The target is a DEAD/DEAH box helicase from Clostridium, and the sequence used here may represent a single domain of it.

Target sequence: MNKYSSYSLKLINKISEAKEISYYELKKIFSKYEDEKDDKMNKKFDLDIELEKLEQKGLVAQEDGMIIFEGA

Starting minibinder: SNQEKKAEFISLTEQIFAQAEIAKKNPMEAEELDNIVDEGTSVLIELGHFIKTAAGALSKEELAALQKYFQSLYETLKFLDELAEKAKANQ

The site on the target combines a helix bearing Ser6, Leu9, Lys10, Ile12 and Asn13 with nearby Tyr4, the stretch from Leu54 to Leu59, and the tail ending at Ala72. The 91-residue binder meets it with helices 2 and 3. All structures and binding effects described here come from computation, and none is an experimental measurement. Each step alters the current lead, which is initially the starting design.

## Step 1: Lys78Glu

Binder Lys78, on helix 3, only grazes target Leu9 and Asn13. What does reversing its charge do?

Result: The variant is predicted to bind worse and is dropped. Glu78 rests against target Asn13, which does not explain the decline; negative charge may be unwelcome near target Glu17.

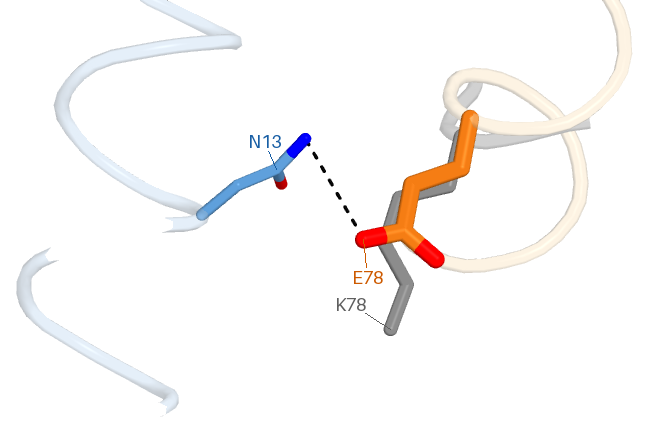
Lys78Glu beside target Asn13, with the old side chain in gray, the new one in orange and the target in blue. Dashes in these pictures mark polar contacts in a single prediction; the text goes by what most predictions agree on, which may be fewer bonds.

## Step 2: Glu46Arg

On helix 2, binder Glu46 forms a salt bridge with target Lys57. How does arginine fare there?

Result: It is predicted to diminish binding sharply, so Glu46 stays. No reliable bound structure emerges, plausibly because an attractive charge pair becomes a repulsive one.

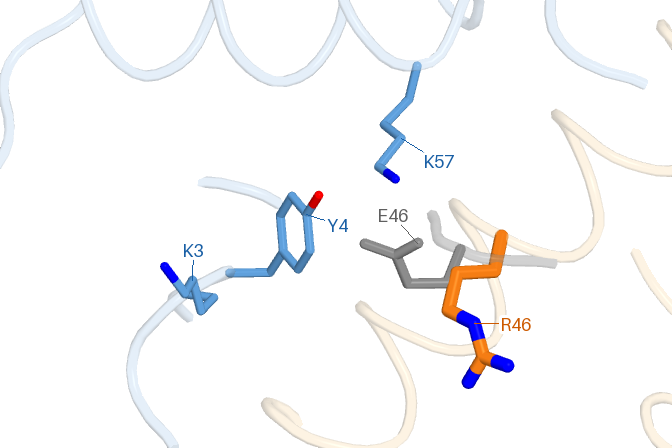
Glu46Arg with target Lys3, Tyr4 and Lys57.

## Step 3: Asp34Ala/Ile45Leu/Glu85Asn

On binder helix 2, Asp34 brushes target Ser6, and Ile45 nestles among target Tyr4, Ile12, Leu54, Lys57 and Leu59. On helix 3, Glu85 forms a salt bridge with target Lys10. What happens when all three change?

Result: This design is predicted to bind far worse and is discarded. Its placement on the target is uncertain. Altered shape at position 45 or the loss of an acidic side chain could matter, but the effects cannot be separated.

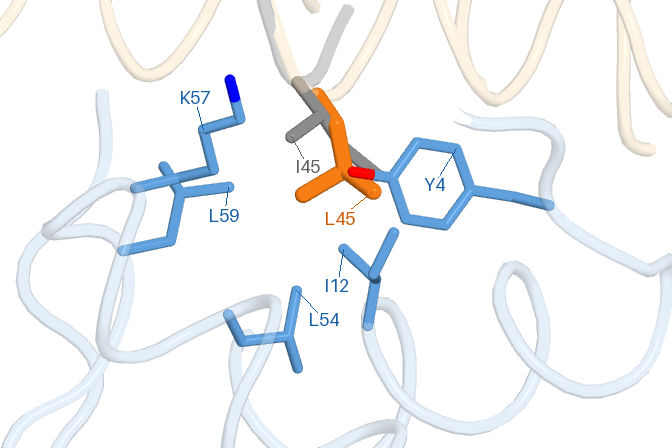
Ile45Leu among target Tyr4, Ile12, Leu54, Lys57 and Leu59.

## Step 4: Ile51Phe

Binder Ile51, on helix 2, lies against target Ala72. What is the effect of an aromatic ring here?

Result: Phenylalanine is predicted to diminish binding, and Ile51 remains. The ring still meets Ala72, and binder Tyr74 gains a hydrogen bond to target Ser16, so the contacts leave the decline unexplained.

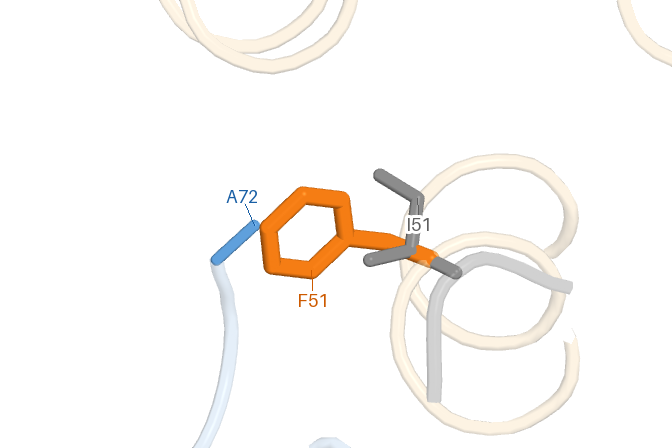
Ile51Phe next to target Ala72.

## Step 5: Ile45Met

Binder Ile45 occupies the largely nonpolar patch around target Tyr4, Ile12 and Leu59. How does methionine, also nonpolar, compare?

Result: The variant is predicted to bind much worse and is set aside. It yields no dependable docked arrangement. The patch may favor a compact, branched side chain over a long, flexible one.

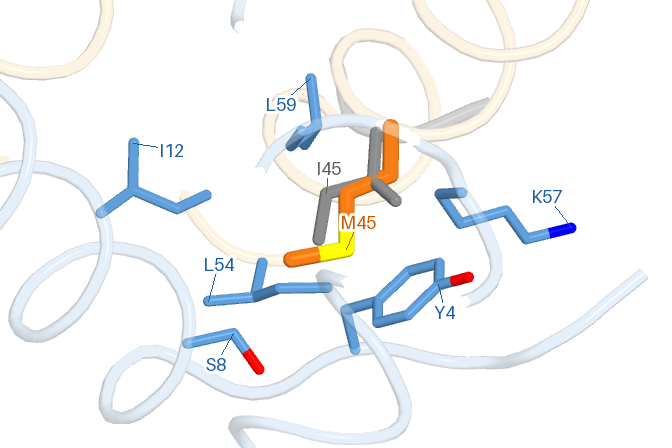
Ile45Met with target Tyr4, Ser8, Ile12, Leu54, Lys57 and Leu59.

## Step 6: Thr41Ser/Ser42Met/Ile45Trp

Along binder helix 2, Thr41 touches target Leu9, Ser42 touches target Tyr4, and Ile45 sits in the nonpolar patch. What comes of shrinking the first and enlarging the other two?

Result: Together they are predicted to diminish binding greatly, and none is kept. The complex cannot be modelled with confidence. Crowding near target Tyr4 is plausible, though this step isolates no single substitution.

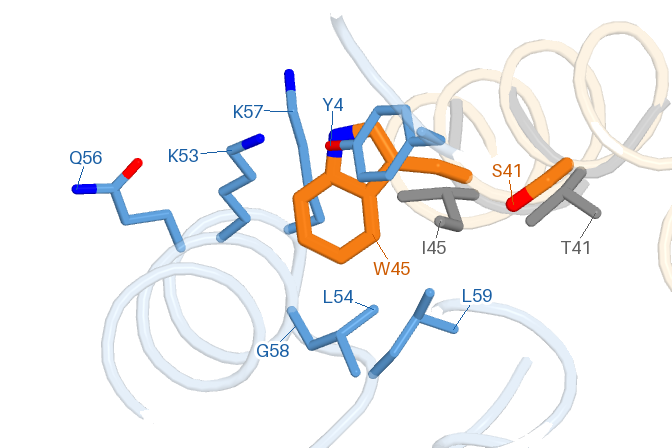
Ile45Trp and Thr41Ser laid onto the current lead's pose, with target residues including Tyr4, Leu54, Lys57 and Leu59.

## Step 7: Ser42Thr

Binder Ser42 sits against target Tyr4. What does an extra methyl group do?

Result: Threonine is predicted to boost binding and joins the current lead. Thr42 keeps the contact with Tyr4 and adds a hydrogen bond to its backbone. Branching may hold the hydroxyl in a useful orientation.

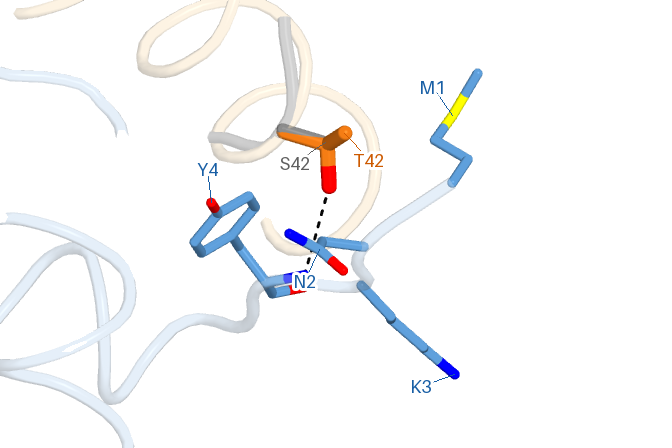
Ser42Thr with target Met1, Asn2, Lys3 and Tyr4.

## Step 8: Glu46Ser

Binder Glu46 pairs with the positive charge of target Lys57. How does a small, neutral serine perform?

Result: The design is predicted to bind far worse, so glutamate is retained. Ser46 makes no lasting target contact, and a salt bridge from binder Asp38 to target Lys43 also disappears. Both serine and arginine remove the pairing with Lys57, which suggests that this attraction matters.

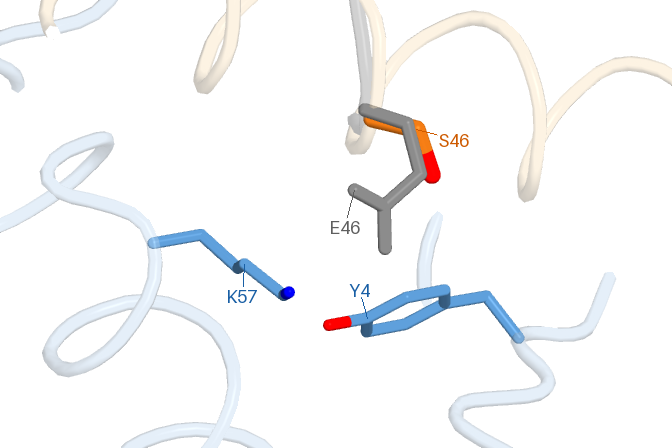
Glu46Ser near target Tyr4 and Lys57.

## Step 9: Gln67Trp

Binder Gln67, on helix 3, hardly reaches target Ala72. What follows from a much larger side chain?

Result: Tryptophan is predicted to diminish binding severely and is not adopted. It lies against target Gly71 and Ala72, and binder Tyr74 gains contact with target Asn13, but binder Phe70 loses Ala72. The new ring may compete with Phe70 for the target's tail.

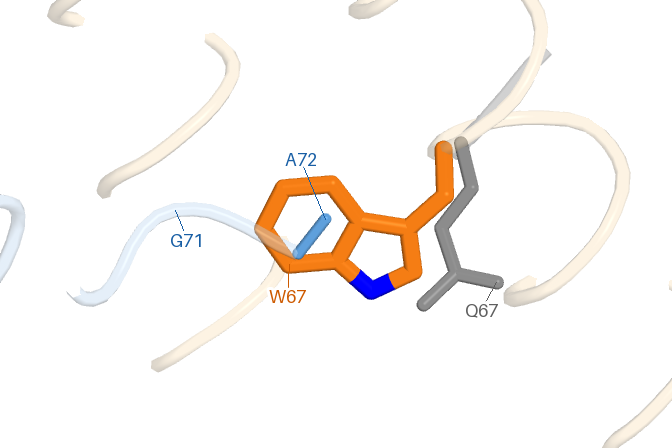
Gln67Trp beside target Gly71 and Ala72.

## Step 10: Ile45Trp

Binder Ile45 contacts target Tyr4, Ile12, Leu54, Lys57 and Leu59. What does tryptophan do here as a lone substitution?

Result: This variant is predicted to bind far worse and is dropped. No trustworthy bound structure is obtained, probably because the double ring is too bulky. That alone could account for step 6, although the other substitutions there remain untested singly.

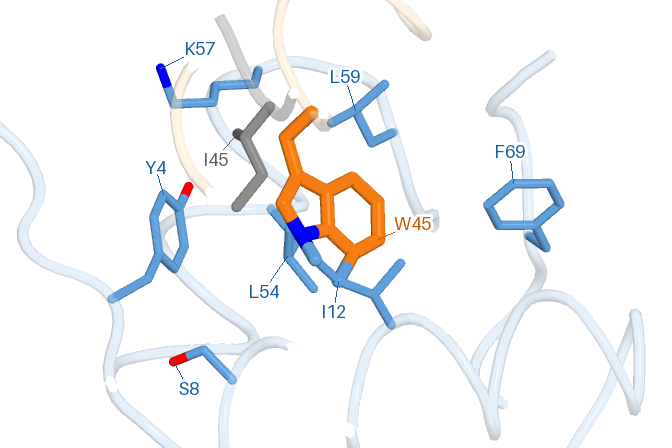
Ile45Trp amid target residues including Tyr4, Ile12, Leu54, Leu59 and Phe69.

## Step 11: Ile45Val

Binder Ile45 still sits in the same nonpolar patch. What happens with valine, which is one carbon smaller?

Result: The design is predicted to bind better and becomes the current lead. Val45 keeps target Tyr4, Leu54, Lys57 and Leu59 but no longer reaches Ile12. Binder Asp34 gains a hydrogen bond to target Ser6, and binder Glu85 settles against target Lys10. Valine shares isoleucine's branching next to the backbone, and its smaller size may let the helix seat more comfortably.

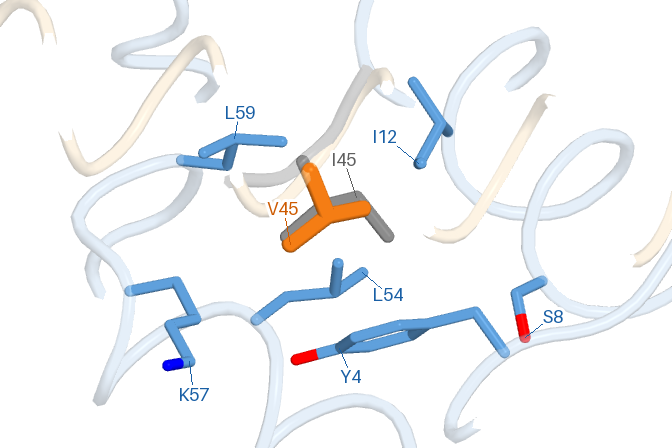
Ile45Val with target Tyr4, Ser8, Ile12, Leu54, Lys57 and Leu59.

## Step 12: Lys78Tyr

In the current lead, binder Lys78 leans on target Asn13. How does tyrosine compare?

Result: Predicted binding is about the same, and Lys78 stays. Tyr78 also meets Asn13, while binder Tyr74 loses contact with target Ile12. Alongside step 1, this suggests that positive charge is dispensable here, whereas negative charge is unfavorable.

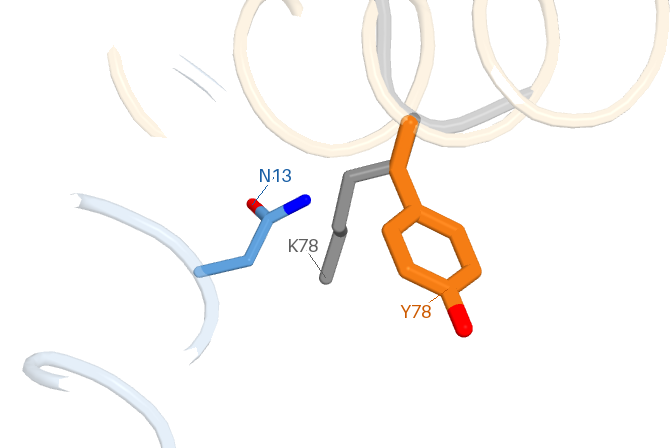
Lys78Tyr beside target Asn13.

## Step 13: Val37Ile

Binder Val37, on helix 2, touches target Ser6. What does one more carbon do?

Result: Binding is predicted to be essentially unchanged, so Val37 remains. Ile37 reaches target Leu9 as well as Ser6. However, binder Asp34 loses its hydrogen bond to Ser6 and its salt bridge with target Lys43, and binder Tyr74 leaves target Ile12. The gain and losses may cancel.

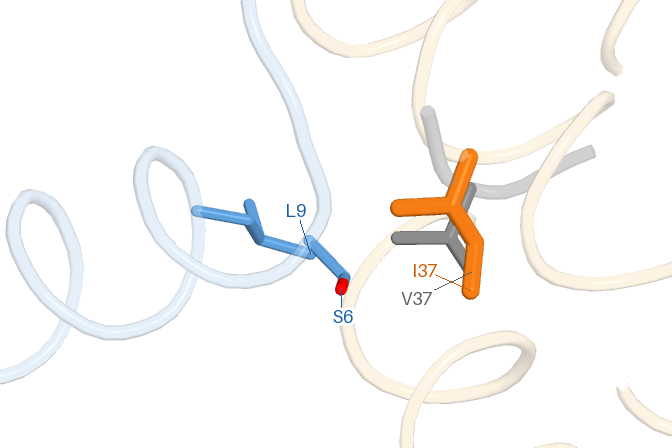
Val37Ile with target Ser6 and Leu9.

## Step 14: Gly48Pro

Binder Gly48, within helix 2, makes only glancing contact with target Leu59 and Ala72. What is the effect of proline?

Result: Proline is predicted to diminish binding substantially and is rejected. Pro48 merely brushes Leu59. The hydrogen bonds from binder Asp34 to target Ser6 and binder Thr42 to target Tyr4 vanish, as does binder Val45's contact with Leu59. Lacking a backbone amide hydrogen, proline probably distorts the helix that carries all three.

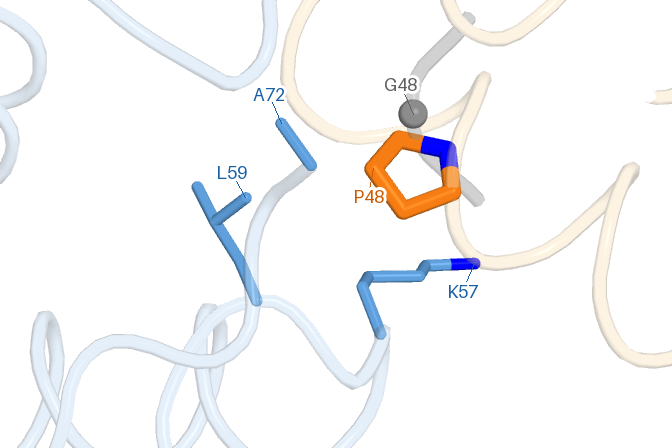
Gly48Pro with target Lys57, Leu59 and Ala72.

## Step 15: Thr42Trp

Binder Thr42 rests on target Tyr4 and hydrogen-bonds to its backbone. How does tryptophan fare in its place?

Result: The variant is predicted to bind much worse, leaving Thr42 in place. Trp42 still touches Tyr4 but bonds to the backbone of target Asn2 instead, and binder Asp34 loses its bond to target Ser6. The bulk may disturb how helix 2 sits against this loop.

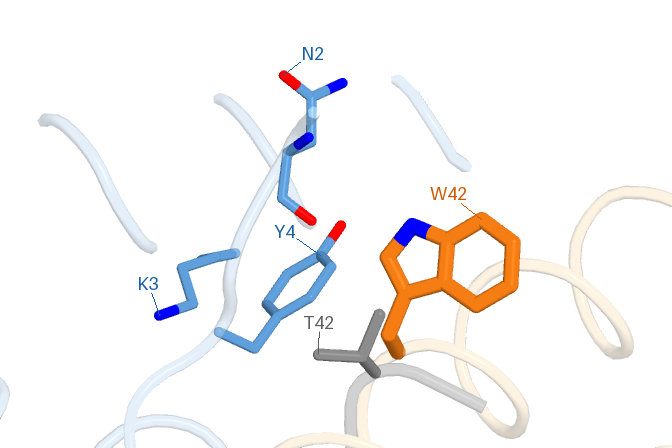
Thr42Trp with target Asn2, Lys3 and Tyr4.

## Step 16: Thr13Ala/Tyr74Lys/Leu77Ala

Binder Thr13, on helix 1, has no persistent target contact. On helix 3, Tyr74 lies against target Leu9, Ile12 and Asn13, hydrogen-bonding to the last, while Leu77 touches target Leu9. What do the three substitutions do together?

Result: They are predicted to boost binding, and all enter the current lead. Ala13 still makes no stable contact, Lys74 touches and hydrogen-bonds to target Ser16, and Ala77 keeps target Leu9. Binder Leu44, Lys52 and Gln67 gain packing against target Ile12, Glu70 and Ala72, respectively. The binder gives up the hydrogen bonds from Asp34 and Thr42, along with Glu85's packing against target Lys10. Less bulk on helix 3 may let the interface resettle, but no single substitution can be credited.

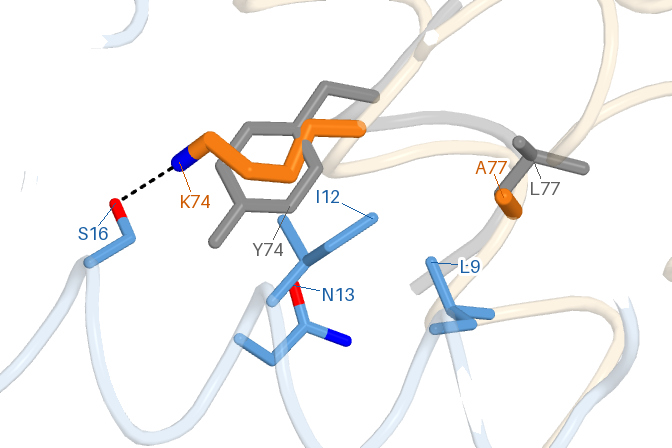
Tyr74Lys and Leu77Ala with target Leu9, Ile12, Asn13 and Ser16.

## Step 17: Phe70Ile

Binder Phe70, on helix 3, contacts target Leu59, Phe69, Gly71 and Ala72. What happens when isoleucine replaces the ring?

Result: The design is predicted to bind far worse, so Phe70 is kept. Ile70 reaches only Ala72. Binder Asp38 loses its hydrogen bond to the backbone of target Ser6, and binder Leu44 and Lys52 lose their packing against target Ile12 and Glu70. The broad ring likely spans a surface that isoleucine cannot cover.

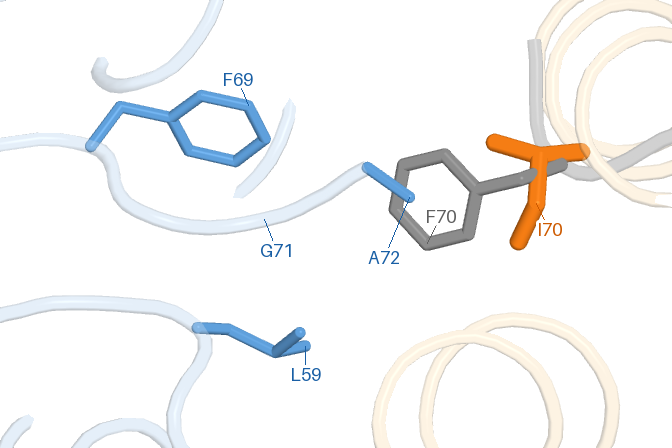
Phe70Ile with target Leu59, Phe69, Gly71 and Ala72.

## The final design and its lessons

The best design comes from step 16 and carries Thr13Ala/Ser42Thr/Ile45Val/Tyr74Lys/Leu77Ala. It is predicted to bind far better than the start, with a confidently modelled interface.

Final sequence: SNQEKKAEFISLAEQIFAQAEIAKKNPMEAEELDNIVDEGTTVLVELGHFIKTAAGALSKEELAALQKYFQSLKETAKFLDELAEKAKANQ

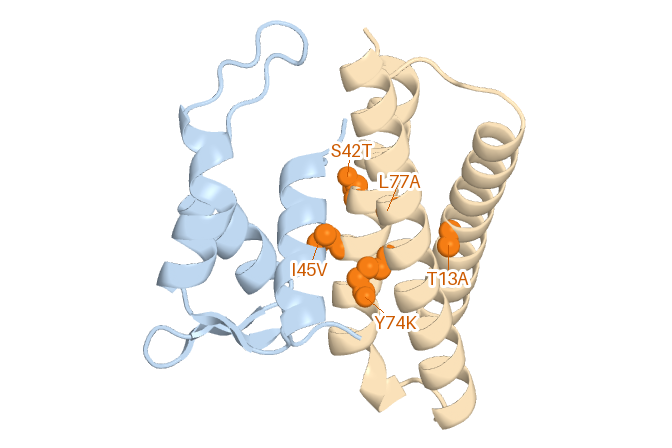
The final complex, with the target in pale blue, the binder in pale orange and side chains that differ from the start as orange spheres.

On binder helix 2, the predictions favor a compact, branched, nonpolar residue at position 45, with valine the best of those tried. They also favor threonine at 42 beside target Tyr4 and glutamate at 46 opposite target Lys57. On helix 3, they favor the aromatic Phe70 against target Leu59 and the tail. Lys74 and Ala77 are supported only as a set with Ala13.

Polar contacts surround this core in the model. Binder Asp38, His49, Lys52 and Gln71 hydrogen-bond to the target backbone, while binder Asp81 and Glu85 pair with target Lys10, although none of these positions is tested alone. Binder positions 37 and 78 allow some variation.

The predictions argue against long or bulky side chains at binder position 45, tryptophan at 42 or 67, phenylalanine at 51, glutamate at 78, proline at 48 within helix 2, and giving up either Glu46 or the Phe70 ring. Overall, they favor modestly sized side chains around that ring, complementary charges and an undistorted helix 2.